Biochemist: A leucine on a strand of the target sits amid the binder's contacts, near a loop carrying a proline. The target is a CheW-like domain-containing protein from Pseudomonadota, and the binder is a helical minibinder of 65 residues.

The target sequence is: MARAGKLNLRAFQQELATRLAAKTTAQVEQSRLGLACAGSQWLIRLADAGEVIAVPTVATVPLTRSWYLGIANIRGNLYSIIDFGGFLGHEVQPSAHGTAPARLVLFGPRVGELRAGLVVERVLGLRNLVELVRGDSASHAPAWYGARWTDREGGMWQEIDLALLARDPGFLQVGV

The starting binder is: MSEEDRIVKEFLAKAMKKFQKKPLKVIPESDLEELDEAAEKREGKVRKFMEKFIKQVKKVVKEAQ

The two are predicted to dock like this:
Amino acid sequence: MARAGKLNLRAFQQELATRLAAKTTAQVEQSRLGLACAGSQWLIRLADAGEVIAVPTVATVPLTRSWYLGIANIRGNLYSIIDFGGFLGHEVQPSAHGTAPARLVLFGPRVGELRAGLVVERVLGLRNLVELVRGDSASHAPAWYGARWTDREGGMWQEIDLALLARDPGFLQVGV
Amino acid sequence: MSEEDRIVKEFLAKAMKKFQKKPLKVIPESDLEELDEAAEKREGKVRKFMEKFIKQVKKVVKEAQ
Repeated sequence: MARAGKLNLRAFQQELATRLAAKTTAQVEQSRLGLACAGSQWLIRLADAGEVIAVPTVATVPLTRSWYLGIANIRGNLYSIIDFGGFLGHEVQPSAHGTAPARLVLFGPRVGELRAGLVVERVLGLRNLVELVRGDSASHAPAWYGARWTDREGGMWQEIDLALLARDPGFLQVGV
Repeated sequence: MSEEDRIVKEFLAKAMKKFQKKPLKVIPESDLEELDEAAEKREGKVRKFMEKFIKQVKKVVKEAQ
């Protein structure tokens, strides 16, 4: 069964996690988390992602970029909350910071010390790179862009490196 | 970039780095007082920005404690 449904994928992950809980994270290195944002599909390393949660109440910070939504308490820690669609700027108008259903993808500990989260339109679930075909790289892409990938249905995915994004000067310059 | 803009950006970055190091519940009042002291050394638009930012940090910290 190549692709069943959301329930089958969840059951598979649950059993795999149970079996491998005390073992290696080798399977995580092949896994990506799929995201829908700014009219495009994105991949991030599963190992770099923290939790995916509902967007919390955000305390806005004046005199910051429109894509910097502000700060929030997430399980007792202070996080910067980023409208990822607005940050991308060049690909879609910054309209994604509304009240529409959205998800917050936290940076995980492997990204570094920066506590930040990206607001995205949807989380599309796990993708395994072995099921994807590497394509051409984007021209004049930011340093934090990784490879492009194509799935069997012709869908295109842009990989991004959260560790490089977390150190990117444009991402870090939130003041205006 | 104006000198005022640079000061604001440096303050924001330094404050976030400091306040992201610890759980909000254990942030001491002296850390919040340091923010107030930094703002008191400034005037005009820079001070107003810092005071608004500090207000938001205090809100988030107090709600966590």

How do they meet?

Structural biologist: That leucine is target L78, which with I71 forms a nonpolar patch under the binder's first and third helices. The third helix also lies along the target loop from A59 to L63. All the structures and binding changes we discuss are computed, and none has been checked by experiment. Each design is compared with its parent, the best binder up to that point.

Biochemist: Take L12Q, in the first helix. The binder's leucine only grazes target V61, T64 and V174. What does glutamine do?

Structural biologist: It is expected to help greatly, and this design becomes the parent. Q12 forms a hydrogen bond to the backbone of target P62. Binder F53 also gains contact with P62, and binder K9 moves from target Q173 to V176. The amide probably satisfies a backbone group that leucine has no way to bond with.

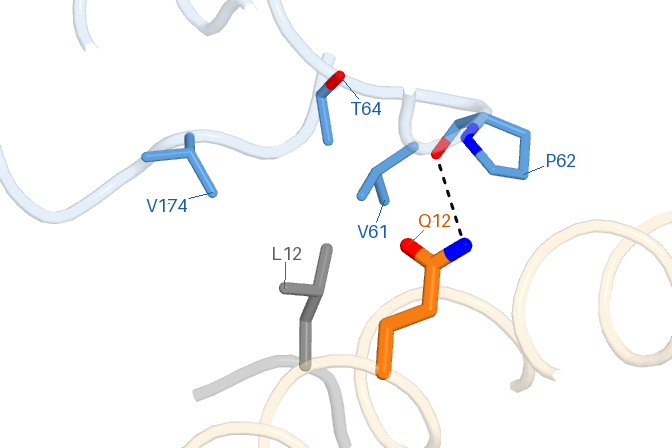
L12Q beside target V61, P62, T64 and V174, with the old side chain in gray, the new one in orange and target residues in blue. In every panel, a dashed line is a polar contact in that particular model; a bond that most other predictions lack is treated as absent in the text.

Biochemist: One turn along, binder M16 rests on target I71 and L78. What about M16I?

Structural biologist: This replacement is expected to help, so it is carried forward. I16 keeps I71 but gives up L78, while binder Q12 settles against target V61. The contacts alone don't explain the gain, though a stiffer side chain may lose less freedom on binding.

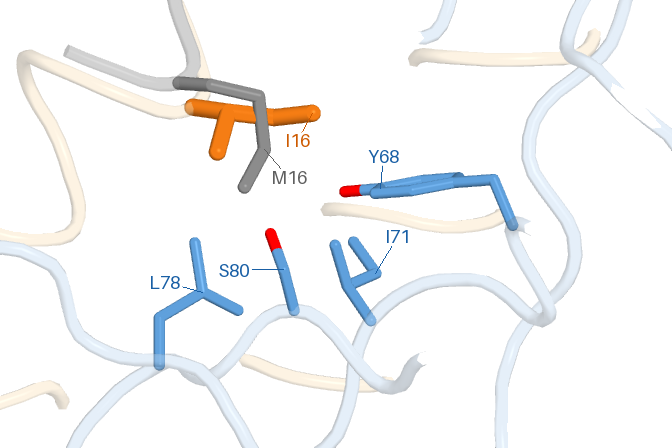
M16I with target Y68, I71, L78 and S80.

Biochemist: And I16W, replacing that isoleucine on target I71?

Structural biologist: Tryptophan is expected to hurt badly, and I16 stays. No reliable bound arrangement emerges, so there are no new contacts to read. I infer that a space that takes methionine or isoleucine is too tight for an indole ring.

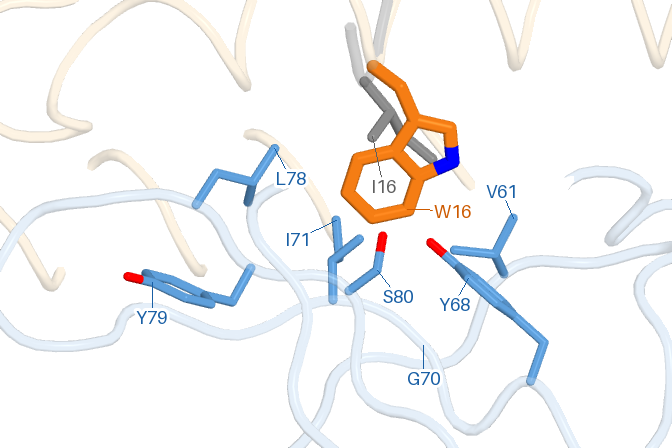
I16W laid onto the parent's pose, with target V61, Y68, G70, I71, L78, Y79 and S80.

Biochemist: Binder Q20, further along the first helix, lies against target L78 and R115 and hydrogen-bonds to their backbones. Its own backbone also bonds to R115. How does Q20R fare?

Structural biologist: It is expected to hurt a great deal, so the parent keeps Q20. The binder can't be placed with confidence. Arginine is longer and lacks the amide's acceptor oxygen, and its positive charge may sit poorly beside target R115.

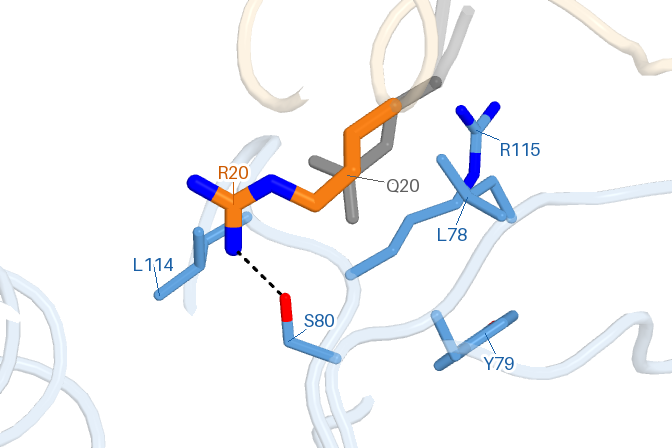
Q20R with target L78, Y79, S80, L114 and R115.

Biochemist: The next design combines F19L, K48F and Q56I. In the binder's first helix, F19 brushes target L78. In the third, K48 has no lasting target contact, while Q56 touches target A59 and T60 and hydrogen-bonds to T60.

Structural biologist: Predicted binding is about the same, and the parent stands. L19 sits more firmly on L78, F48 finds no steady partner, and I56 makes only light contacts, without the hydrogen bonds. Binder V60 also loses target A72 and N73. Gains and losses may cancel, but this design can't separate them.

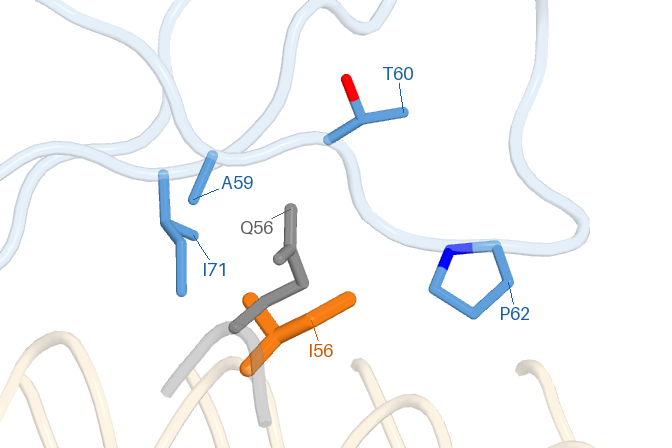
Q56I with target A59, T60, P62 and I71.

Biochemist: Binder F53, in the third helix, covers target V61 and P62. What happens with F53L?

Structural biologist: That is expected to hurt, and F53 is retained. Leucine reaches V61 but not P62. Elsewhere, binder V8 loses target L63 and binder I16 loses target I71, although binder Q20 gains a hydrogen bond to target S80. The broad ring probably suits the proline's surface and helps seat the first helix too.

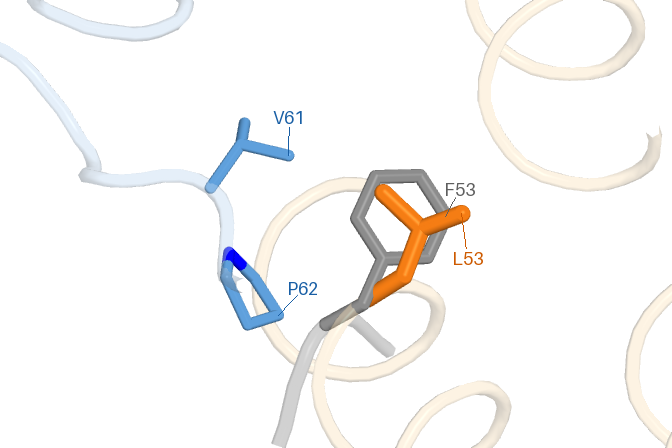
F53L with target V61 and P62.

Biochemist: What of K22I, in a binder loop where lysine just skims target N77?

Structural biologist: No real change is expected, so the parent remains. Isoleucine skims N77 just as lightly, which suggests the position is too peripheral for its charge to matter much.

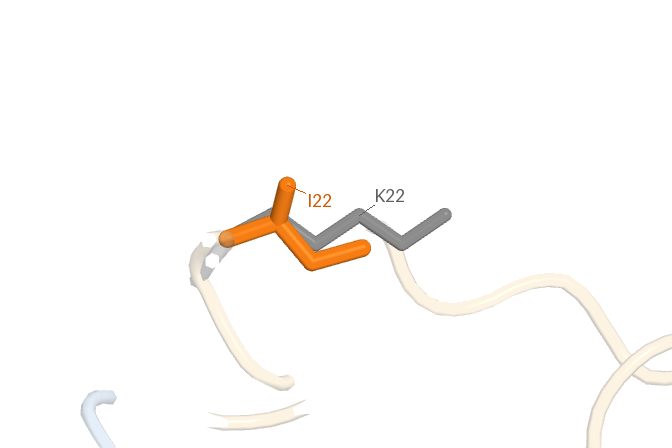
K22I, with no target residue near enough to be drawn.

Biochemist: Now F19M, Q20I and F53V together. The old residues respectively brush target L78, bond to target L78 and R115, and cover target V61 and P62.

Structural biologist: The combination is expected to hurt severely and is set aside. It yields no dependable model of the complex. Isoleucine can't make glutamine's side-chain hydrogen bonds, and valine is smaller still than the leucine tried at 53. Both are plausible causes, but neither is isolated.

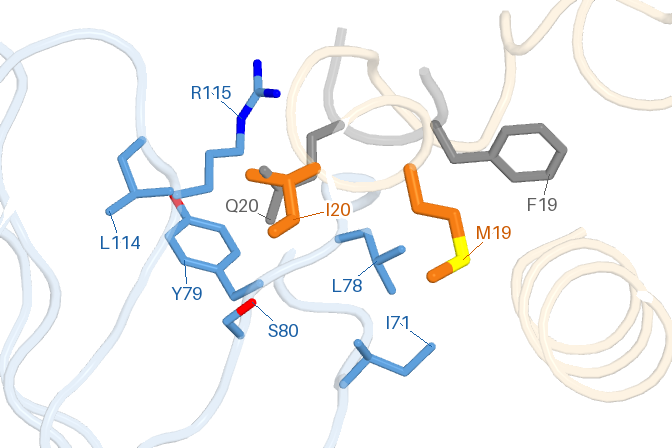
Q20I and F19M with target I71, L78, Y79, S80, L114 and R115.

Biochemist: What if Q20W alone replaces the glutamine bonded to target L78 and R115?

Structural biologist: It is expected to hurt greatly, leaving the parent as it is. The binder's placement is again uncertain. Tryptophan can donate a hydrogen bond, but its rigid bulk probably can't approach the target backbone as a slim amide does.

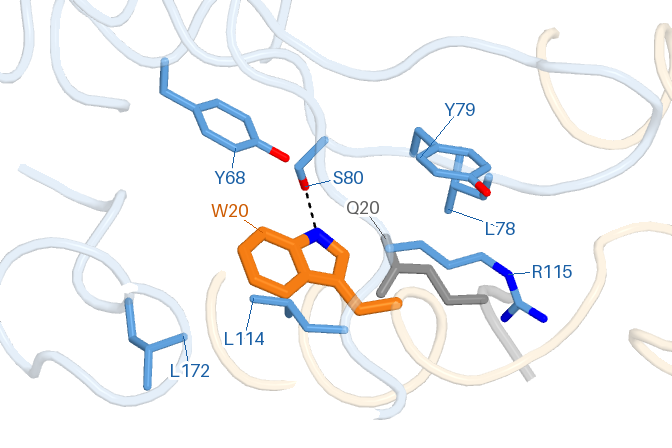
Q20W with target Y68, L78, Y79, S80, L114, R115 and L172.

Biochemist: Consider D5V, F49V and V60A. Binder D5, in the first helix, grazes target L63. In the third, F49 lies on target P62 and L63, and V60 on target I71, A72, N73 and L78.

Structural biologist: Together they are expected to hurt, and none is kept. V5 makes only glancing contacts, V49 holds P62 alone, and A60 scarcely reaches N73 and L78. Binder Q56 also loses its hydrogen bonds to target T60. Smaller side chains may loosen the third helix against the target, though the blame can't be divided.

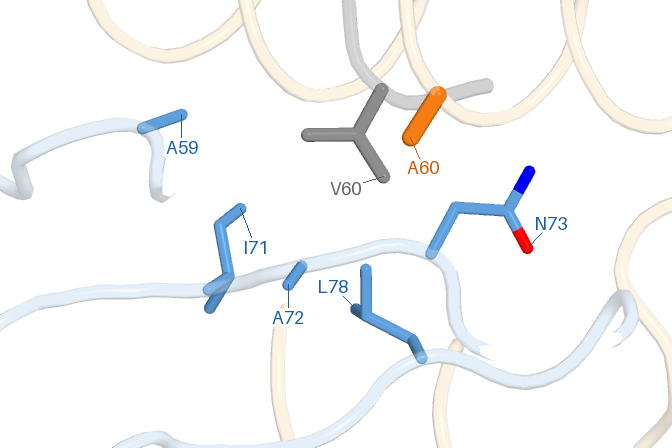
V60A with target A59, I71, A72, N73 and L78.

Biochemist: Another design has K9V, F49L and V57L. Binder K9, in the first helix, touches target G175 and bonds to the backbone of V176. F49 lies on target P62 and L63, and V57, in the third helix, grazes target I71.

Structural biologist: This set is expected to help, and all three enter the parent. V9 trades the hydrogen bond for contact with L63 while keeping G175. L49 holds only L63, which binder D5 now also presses against, and L57 reaches both I71 and L78. Fuller coverage of the nonpolar patches is a likely reason, but no single replacement can take the credit.

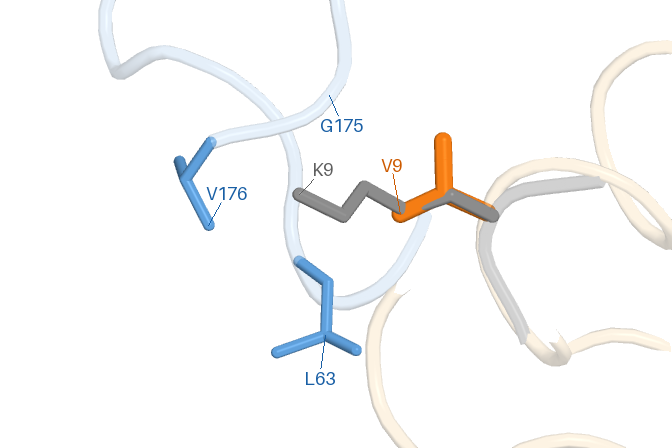
K9V with target L63, G175 and V176.

Biochemist: How about Q20G, L24G and F53A? Binder Q20 bonds to target L78 and R115, and F53 covers target V61 and P62. L24, in a binder loop, nestles against target N73, G76, N77 and L78, with a backbone-to-backbone hydrogen bond to G76.

Structural biologist: They are expected to hurt heavily, so the parent is unchanged. No trustworthy complex is predicted. Removing these side chains presumably strips away much of the contact surface, and the glycines may also make the binder floppier.

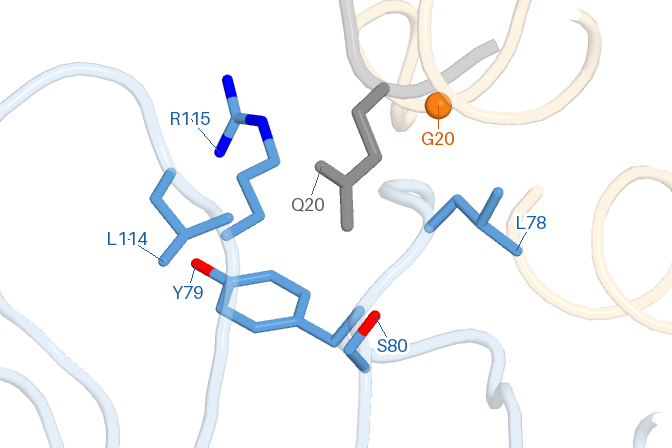
Q20G laid onto the parent's pose, with target L78, Y79, S80, L114 and R115.

Biochemist: At the binder's N terminus, M1 faintly touches target V176. Does M1Q matter?

Structural biologist: It is expected to make little difference and isn't adopted. Q1 has no persistent target contact, and there was probably little to lose at this end of the chain.

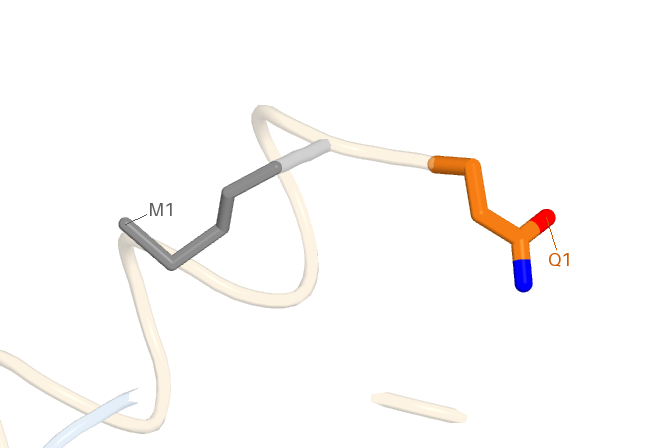
M1Q, with the old binder laid onto the new pose and no target residue close enough to draw.

Biochemist: Near the end of the third helix, binder A64 brushes target N73. What does A64T do?

Structural biologist: Binding is expected to stay level, and the parent stands. T64 has no steady target contact. The backbones of binder V60 and E63 gain hydrogen bonds to N73, and binder Q65 leans on it, yet these additions bring no clear predicted benefit.

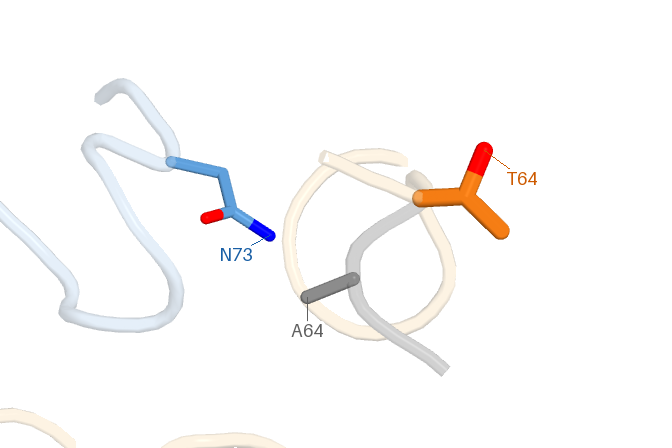
A64T with target N73.

Biochemist: And A64S, at the same alanine beside target N73?

Structural biologist: Serine is expected neither to help nor to hurt, so A64 stays. S64 still brushes N73, and the bond from binder V60's backbone appears again. Perhaps hydrogen bonds at this edge merely replace ones to water.

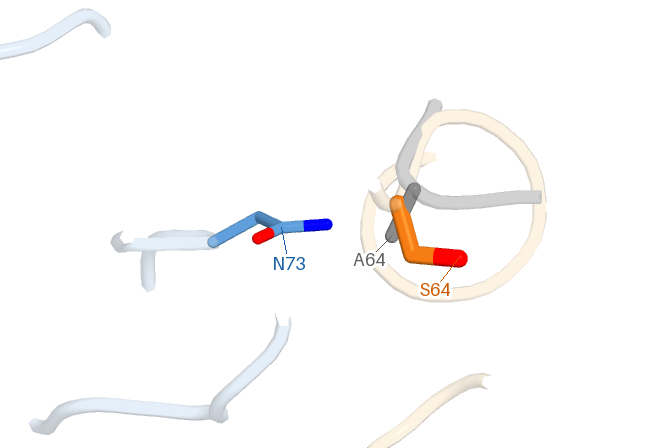
A64S with target N73.

Biochemist: Back in the binder loop, K22M replaces the lysine that skims target N77. What follows?

Structural biologist: The prediction is essentially unchanged, and K22 remains. Methionine makes the same faint contact as lysine and isoleucine, consistent with a tolerant position at the rim.

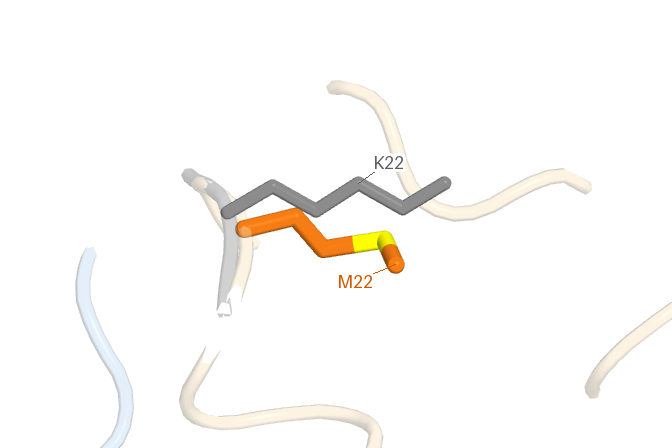
K22M, with no target residue near enough to be drawn.

Biochemist: What about F19A, where the binder's ring brushes target L78?

Structural biologist: No appreciable effect is expected, and the parent is kept. Alanine brushes L78 too, so the ring apparently adds little, despite sitting next to Q20.

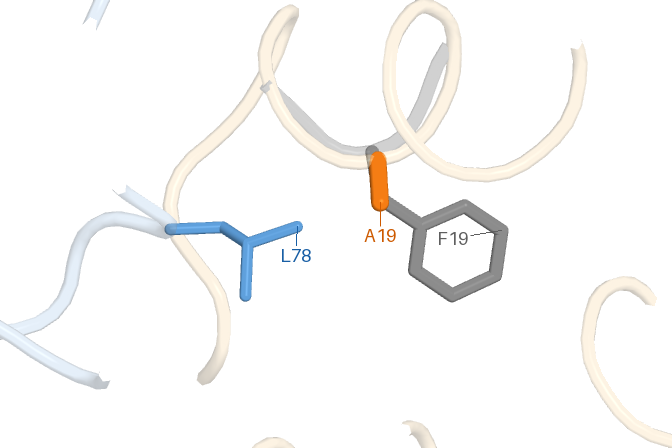
F19A with target L78.

Biochemist: Which design ranks best overall?

Structural biologist: The one carrying K9V, L12Q, M16I, F49L and V57L. It is predicted to bind far better than the start, and its interface is modelled with confidence.

Its sequence is: MSEEDRIVVEFQAKAIKKFQKKPLKVIPESDLEELDEAAEKREGKVRKLMEKFIKQLKKVVKEAQ

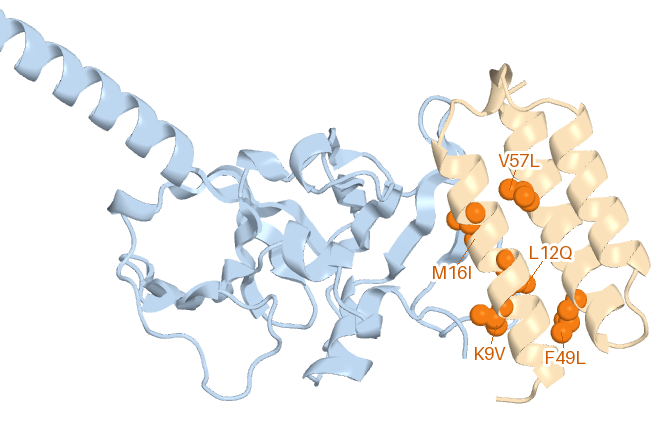
The whole final complex, with the target in pale blue, the binder in pale orange and side chains that differ from the start as orange spheres.

Biochemist: So what does this target want from a binder?

Structural biologist: The predictions favor amides that reach the target's backbone, surrounded by well-fitted nonpolar side chains. Binder Q12 bonds to target P62, and binder Q20 to target L78 and R115. Along the target loop, they favor an aromatic ring at binder 53 over V61 and P62. The best design also surrounds target L63 with binder D5, V8, V9 and L49, and keeps binder Q56 bonded to target T60. Over the target's I71 and L78 patch, it places the aliphatic I16, L24, L57 and V60, although of these only position 16 is varied alone.

The predictions argue against tryptophan at binder 16, replacing the glutamine at 20, shrinking the ring at 53, or trimming several interface side chains at once. Binder positions 1, 19, 22 and 64 lie at the rim and appear indifferent to the replacements tried.